# Reading an antibody interface, swap by swap

The target is a Streptomyces NAD(P)-binding domain-containing protein: MERIGIIGVGEIGRAVVEGLSDGVEEPPEIHLSPRGARTAAELAGRYPNVRARAGNQDVVDGSDVVIVAVRPQDRAEALDALLVGLGRPGRPS

The starting antibody Fv, with heavy (HC) and light (LC) chains each numbered sequentially: VH: QVQLVESGGGVVQPGRSLRLSCAASGFTFMISSMHWVRQAPGKGLEWVAIIQFDGSNKYYADSVKGRFTISRDNSKNTLHLQMNSLRAEDTAIYYCARLPTLSEILIIFIKNYVWGQGTTVTVSS VL: QSVLTQPPSVSEAPRQRVTISCSGSSSFIGDNYINWYQQFPGKAPKLLIYYDKQRPSGVSDRFSGSKSGTSASLAISGLQSEDEAYYYCAAWDYSLNRYVFGGGTKLTVL

Computed backbone of the complex, before any changes:
Amino acid sequence: MERIGIIGVGEIGRAVVEGLSDGVEEPPEIHLSPRGARTAAELAGRYPNVRARAGNQDVVDGSDVVIVAVRPQDRAEALDALLVGLGRPGRPS
Amino acid sequence: QVQLVESGGGVVQPGRSLRLSCAASGFTFMISSMHWVRQAPGKGLEWVAIIQFDGSNKYYADSVKGRFTISRDNSKNTLHLQMNSLRAEDTAIYYCARLPTLSEILIIFIKNYVWGQGTTVTVSS
Amino acid sequence: QSVLTQPPSVSEAPRQRVTISCSGSSSFIGDNYINWYQQFPGKAPKLLIYYDKQRPSGVSDRFSGSKSGTSASLAISGLQSEDEAYYYCAAWDYSLNRYVFGGGTKLTVL
């Protein structure tokens, strides 16, 4: 079972969590970034498969799929930042 | 144990139809954009179609547009390719694949990618 | 004209380093991430490098990707006879919503 990380837990991030979890018999393990902590805590309390993590790097390192729910104009910058983080082996984040 | 298994290939006459299926396991299918890619005998890889994770956004290579329809059933973890009005130039091995692809709405960065073993389609008189 | 152009073949001796090029317009190469696939005869392709330089789990660090200007490159160091295969560059074209493959390069290990 793939572990799912979500960075940017706003309306889109909530919808993704609900879509992966509601009515699913064996939902995936989901790790939420700390940004938007109220939403992350609410979802973690509502779904047993959901955990709020201490930082974005914890989400990236603990996940097989990382979803970055950002606005279209921010996509290239966000992906570059994600790829830089993944490209630095042995570096904690 | 990420896996894709294609089925439904065969030998058909020009103008006929075939429906290919691809069974997915070991990954979260419903958030994955899925592709069909084909390879004619002795030739390179040719992209055929994509269906994005939400099922509504579908795009096709010009060579198959209007004749082929990609679809998915997230409840069964299956991908399909309906191939109508088949031509000799559609003869190929057809692969389903999870490929690096950005979404219009969000970035979905996947660490594990996979191709199926392929299913052979031969279109000849 | 192909959007991504690769040499038909390259060759190099064992234990040496080889580079396989993938050329395109500067805007295409600059605007889109390049992926690389390995394909042995009779087998399905396998992802080697994605988003320019990321290696999937299980891919040797002998394989690396880079890009500059009008081209992307796959480098293979410490060549082994088991590296003889076809290699394809590819990209998701953001602007046209299509996946593009290069024509493929046959690598021969002398």

Every effect comes from comparing modelled complexes, so structures and outcomes alike are computed, not measured.

## Mutant 1

Would swapping HC leucine 106 to methionine and phenylalanine 109 to lysine improve on the starting design?

Prediction: No, the start binds better and remains the working design.

The binder shifts. In CDR-H3, HC Met106 trades target Ile12, Ile67 and Ala69 for Val68 and Leu79, while HC Lys109 loses target Leu82 and Leu83. A charge may suit those leucines poorly, but either swap could be responsible.

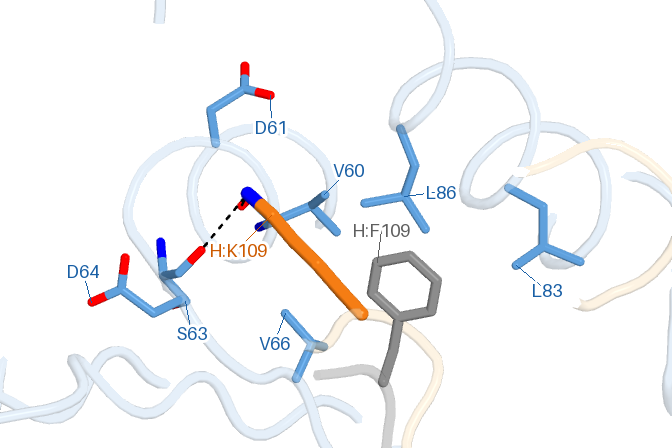
HC phenylalanine 109 (gray) to lysine (orange), with target Val60, Ser63, Val66 and Leu86 (blue). The close-ups each come from a single predicted structure, whose polar contacts are dashed; some don't hold up in repeat predictions, and the text doesn't count them.

## Mutant 2

After swapping HC isoleucine 105 to tryptophan and isoleucine 110 to phenylalanine, how well does the antibody bind?

Prediction: Probably about as well as before, so neither swap stays.

HC Trp105 loses a backbone hydrogen bond to target Arg75 and only grazes Val70. HC Phe110 still rests against target Val65, so the added bulk seems to buy little.

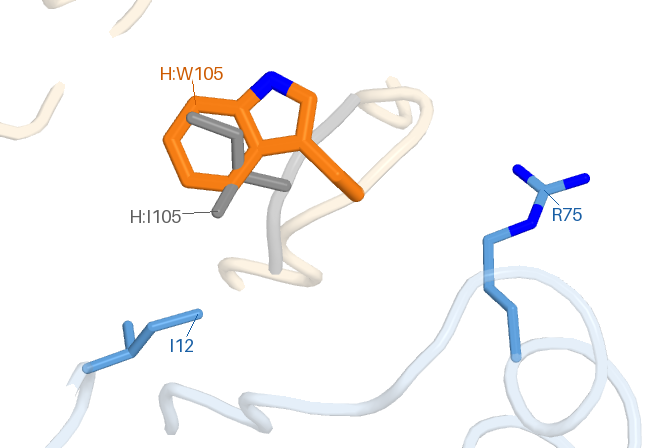
HC isoleucine 105 to tryptophan, with target Ile12 and Arg75.

## Mutant 3

Before we order HC isoleucine 105 to glycine and phenylalanine 109 to isoleucine, do they hurt binding?

Prediction: No, they help, and both enter the working design.

Both positions keep their backbone hydrogen bonds, to target Arg75 and Val66 respectively. HC Ile109 retains only Leu82 of three target leucines, but HC Ile107 now reaches target Val68, and HC Lys111 target Leu86. Smaller side chains may let their neighbours settle closer.

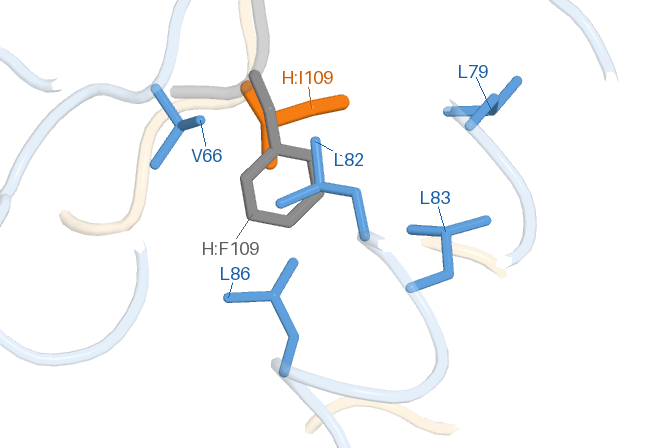
HC phenylalanine 109 to isoleucine, with target Val66, Leu82, Leu83 and Leu86.

## Mutant 4

What is the effect on binding of HC isoleucine 109 to phenylalanine with isoleucine 110 to serine?

Prediction: Strongly negative.

HC Phe109 regains its leucine contacts, yet HC Ile107 stops packing against target Val68, and HC Ser110 only brushes target Val65. Touching more from one position evidently need not improve the whole loop's fit.

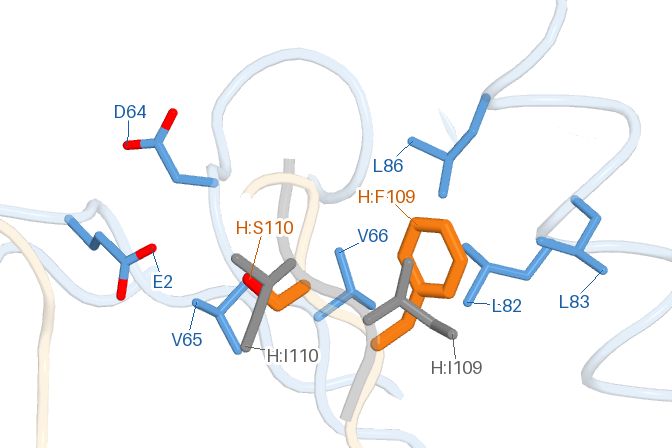
HC isoleucine 109 to phenylalanine and isoleucine 110 to serine, with target Val65, Val66 and Leu82.

## Mutant 5

How should HC leucine 102 to methionine with asparagine 112 to tyrosine rank against the working design?

Prediction: Far below it.

HC Met102 improves contact with target Leu79, while HC Tyr112, like the asparagine, hardly reaches target Glu2. However, the packing gained in mutant 3 disappears, as does HC Gly105's bond to target Arg75, suggesting an indirect cost.

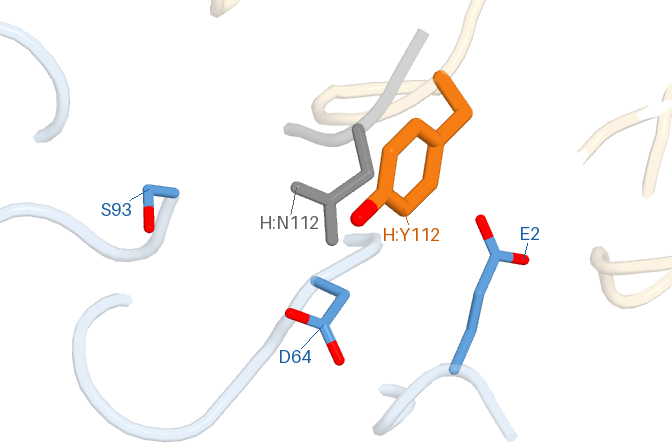
HC asparagine 112 to tyrosine, with target Glu2, Asp64 and Ser93.

## Mutant 6

If we swap HC phenylalanine 27 to tyrosine and serine 103 to tyrosine, do we lose affinity?

Prediction: Yes, affinity falls.

In CDR-H1, HC Tyr27 preserves contact with target Glu2. HC Tyr103 and Gly105 both lose backbone bonds to target Arg75, and new contacts with target Val70 and Ala78 apparently cannot compensate.

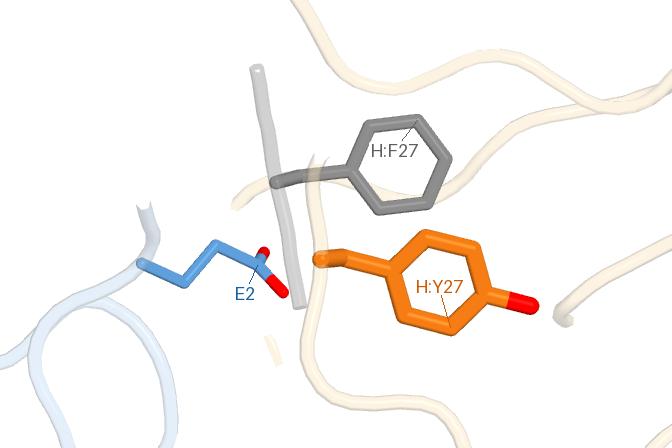
HC phenylalanine 27 to tyrosine, with target Glu2.

## Mutant 7

Would HC glycine 26 to asparagine with methionine 30 to tryptophan be preferred over the working design?

Prediction: No, neither design binds better, so we keep ours.

HC position 26 still only skims target Glu2. HC Trp30 leans on target Leu20 as methionine does, its large ring finding no new partner.

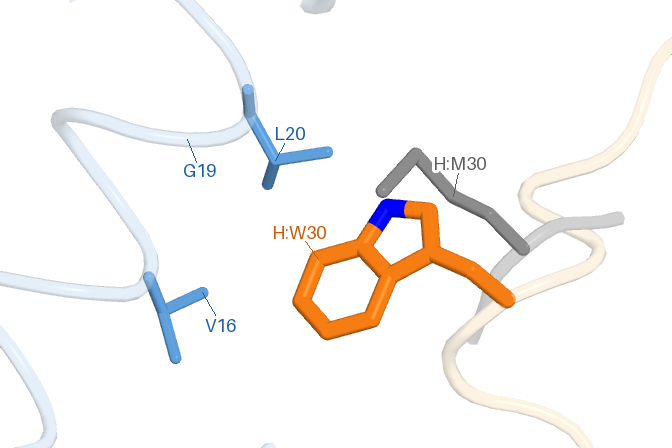
HC methionine 30 to tryptophan, with target Val16, Gly19 and Leu20.

## Mutant 8

After HC asparagine 112 to arginine and LC tyrosine 51 to isoleucine, how well does the antibody bind?

Prediction: Probably far less well.

HC Arg112 finds no lasting partner, despite the target's nearby acidic Glu2 and Asp64. In CDR-L2, LC Ile51 keeps target Leu83 and adds Leu79, but LC Tyr33 loses target Leu83 and HC Lys111 loses target Leu86. The cost may lie with these neighbours.

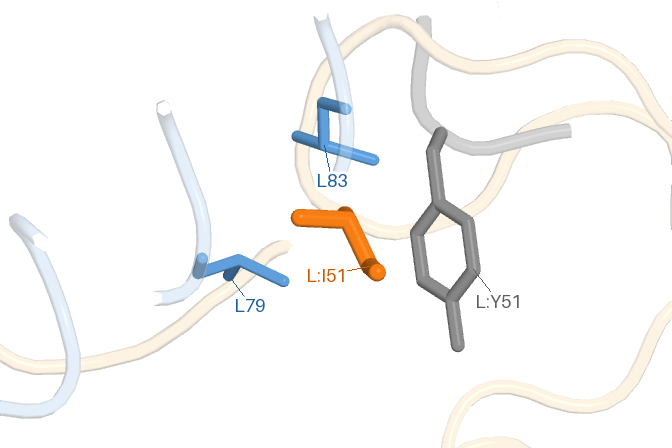
LC tyrosine 51 to isoleucine, with target Leu79 and Leu83.

## Mutant 9

Before HC serine 103 to lysine and isoleucine 107 to arginine go on the order sheet, do they hurt binding?

Prediction: Yes, binding suffers badly.

HC Lys103 loses the backbone bond to target Arg75. HC Arg107 gives up packing against target Val68 and Leu79 and brings its positive charge beside Arg75. Lost hydrophobic contact and repulsion are both plausible causes.

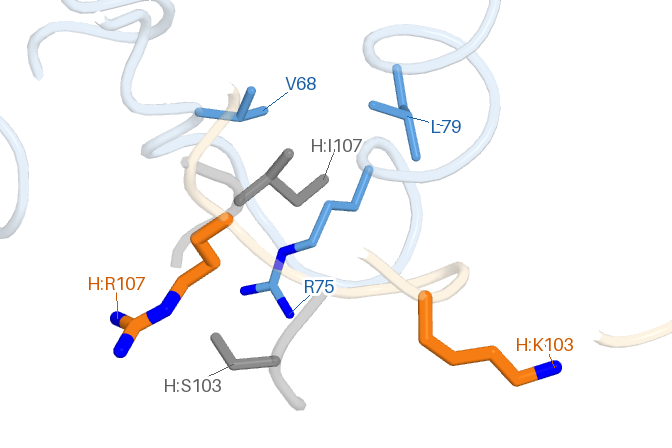
HC isoleucine 107 to arginine and serine 103 to lysine, with target Val68, Arg75 and Leu79.

## Mutant 10

In brief, what effect do HC glycine 26 to alanine and leucine 106 to glycine have on binding?

Prediction: Sharply negative.

HC Ala26 remains peripheral, while HC Gly106 has no side chain to lay against target Ile67 and Ala69. The binder moves, and HC Ile107 loses its backbone bond to target Val68, suggesting that the leucine anchors the loop.

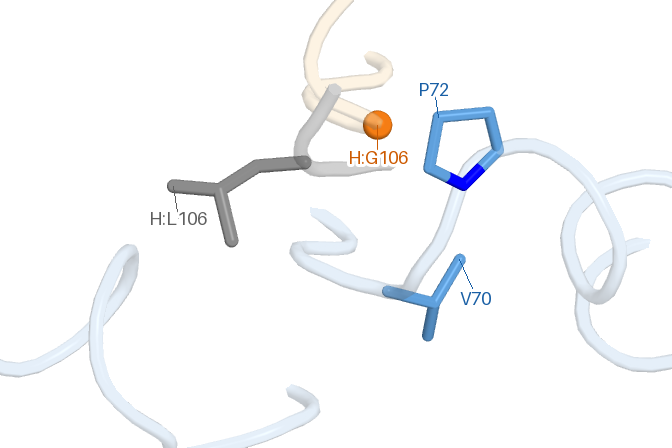
HC leucine 106 to glycine, with target Val70 and Pro72 and the old binder overlaid on the new pose.

## Mutant 11

Where does HC isoleucine 107 to tryptophan rank against the working design?

Prediction: Far below it.

Here one swap stands alone. Isoleucine bonds to the backbone of target Val68 and nestles among Val68, Arg75 and Leu79, and tryptophan loses all of this. Both are hydrophobic, so size and shape probably matter.

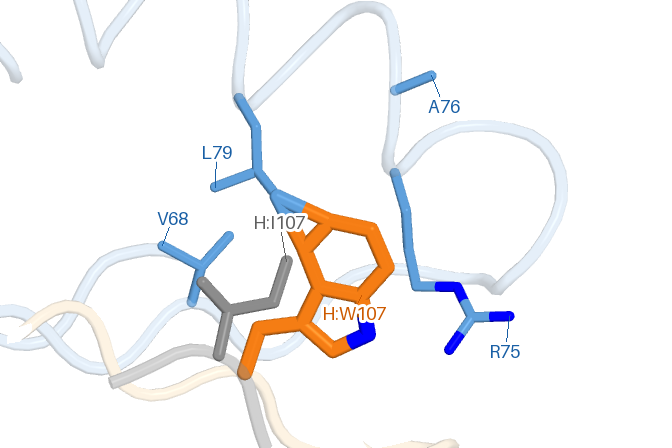
HC isoleucine 107 to tryptophan, with target Val68, Arg75, Ala76 and Leu79.

## Mutant 12

If we swap LC tyrosine 94 to serine, do we lose affinity?

Prediction: No, we gain it, and serine joins the working design.

Neither residue at this CDR-L3 position touches the target consistently, so the contacts do not explain the gain.

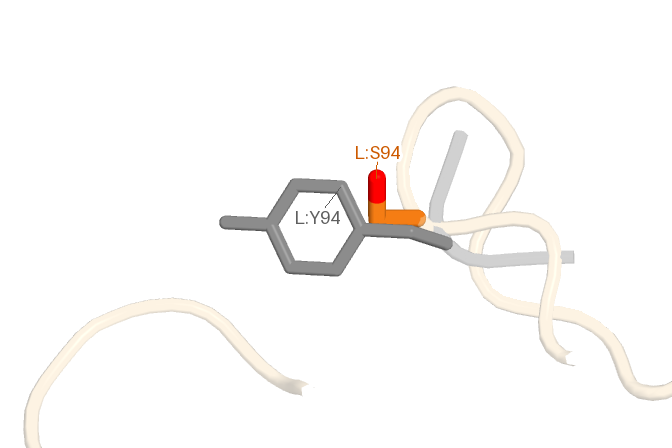
LC tyrosine 94 to serine, with no target residue near enough to draw.

## Mutant 13

Would HC isoleucine 107 to tryptophan with isoleucine 110 to serine be preferred for engaging the target?

Prediction: No, the working design binds better.

This time HC Trp107 holds target Val68 and Leu79, and HC Ser110 keeps target Val65. But target Arg75 loses both its packing with HC position 107 and its bond to HC Ser103, again suggesting that tryptophan fits awkwardly.

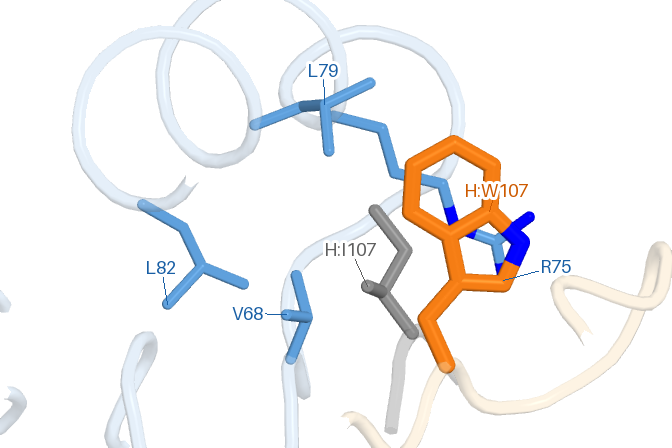
HC isoleucine 107 to tryptophan, with target Val68, Arg75, Leu79 and Leu82.

## Mutant 14

After HC threonine 28 to isoleucine, how well does the antibody bind?

Prediction: Probably about as well, so threonine stays.

HC Ile28 keeps the backbone bond to target Glu2 and adds packing against Met1, Glu2, Ile4 and Pro28. Contacts around the target's N-terminus may be too exposed to add much.

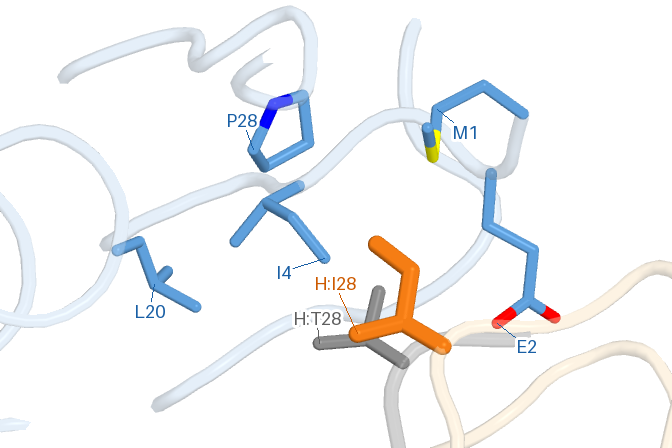
HC threonine 28 to isoleucine, with target Met1, Glu2, Ile4 and Pro28.

## Mutant 15

Before we order HC methionine 30 to arginine and isoleucine 110 to serine, do they hurt binding?

Prediction: No, they help, and both are carried forward.

HC Arg30 still lies against target Leu20 and adds hydrogen bonds to the backbone of Gly19 and Leu20. Its long stem and polar tip seem suited to this helix. HC Ser110 largely releases target Val65, making arginine the likelier contributor, though no mutant isolates it.

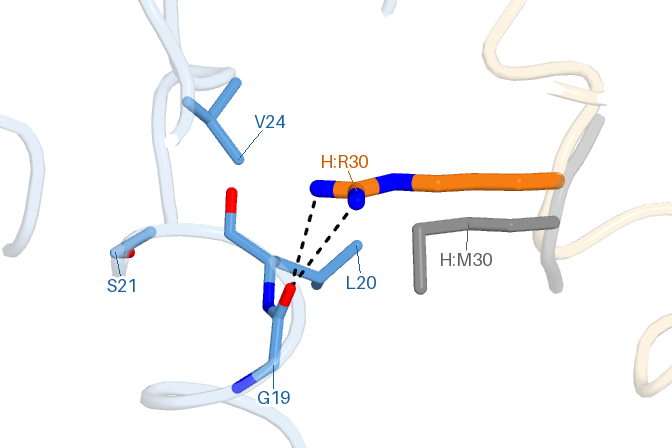
HC methionine 30 to arginine, with target Gly19, Leu20, Ser21 and Val24.

## Mutant 16

What is the effect on binding of HC leucine 102 to valine with isoleucine 107 to threonine?

Prediction: Strongly negative.

The shorter HC Val102 scarcely reaches target Leu79. HC Thr107 keeps the backbone bond to target Val68 but loses packing with Val68, Arg75 and Leu79. Backbone pairing alone appears insufficient.

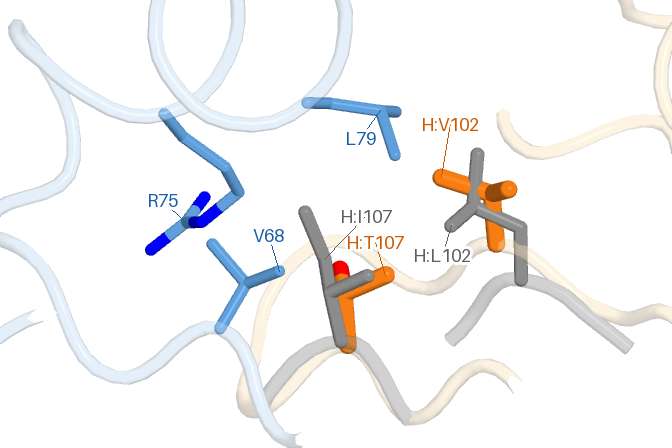
HC isoleucine 107 to threonine and leucine 102 to valine, with target Val68, Arg75 and Leu79.

## What does this target want?

The best design is mutant 15, predicted to bind far better than the start. It carries HC Arg30, Gly105, Ile109 and Ser110, plus LC Ser94: VH: QVQLVESGGGVVQPGRSLRLSCAASGFTFRISSMHWVRQAPGKGLEWVAIIQFDGSNKYYADSVKGRFTISRDNSKNTLHLQMNSLRAEDTAIYYCARLPTLSEGLIIISKNYVWGQGTTVTVSS VL: QSVLTQPPSVSEAPRQRVTISCSGSSSFIGDNYINWYQQFPGKAPKLLIYYDKQRPSGVSDRFSGSKSGTSASLAISGLQSEDEAYYYCAAWDSSLNRYVFGGGTKLTVL

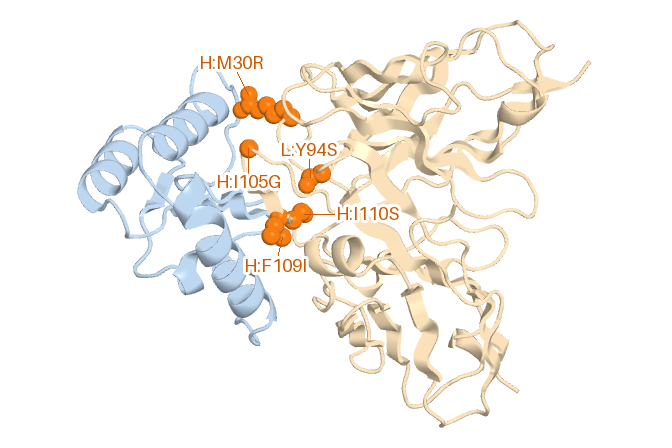
The final complex, with the target pale blue, the binder pale orange and changed side chains as orange spheres.

The predictions favor a CDR-H3 that pairs backbone to backbone along the target's strand, with HC Ile107, Ile109 and Lys111 meeting target Val68, Val66 and Asp64. They favor medium-sized aliphatic side chains at HC 102, 106, 109 and, most clearly, 107, while HC 105 and 110 can be small in some combinations.

Around that core, HC Arg30 offers hydrogen bonds to a target helix, HC Arg98 forms a salt bridge with target Glu2, and LC Tyr33, Tyr51 and Gln54 cover target Leu83.

The predictions argue against tryptophan at HC 107. From paired swaps, and so less certainly, they also discourage polar or charged residues there, lysine at HC 109, glycine or methionine at HC 106, and larger side chains at HC 103 and 112.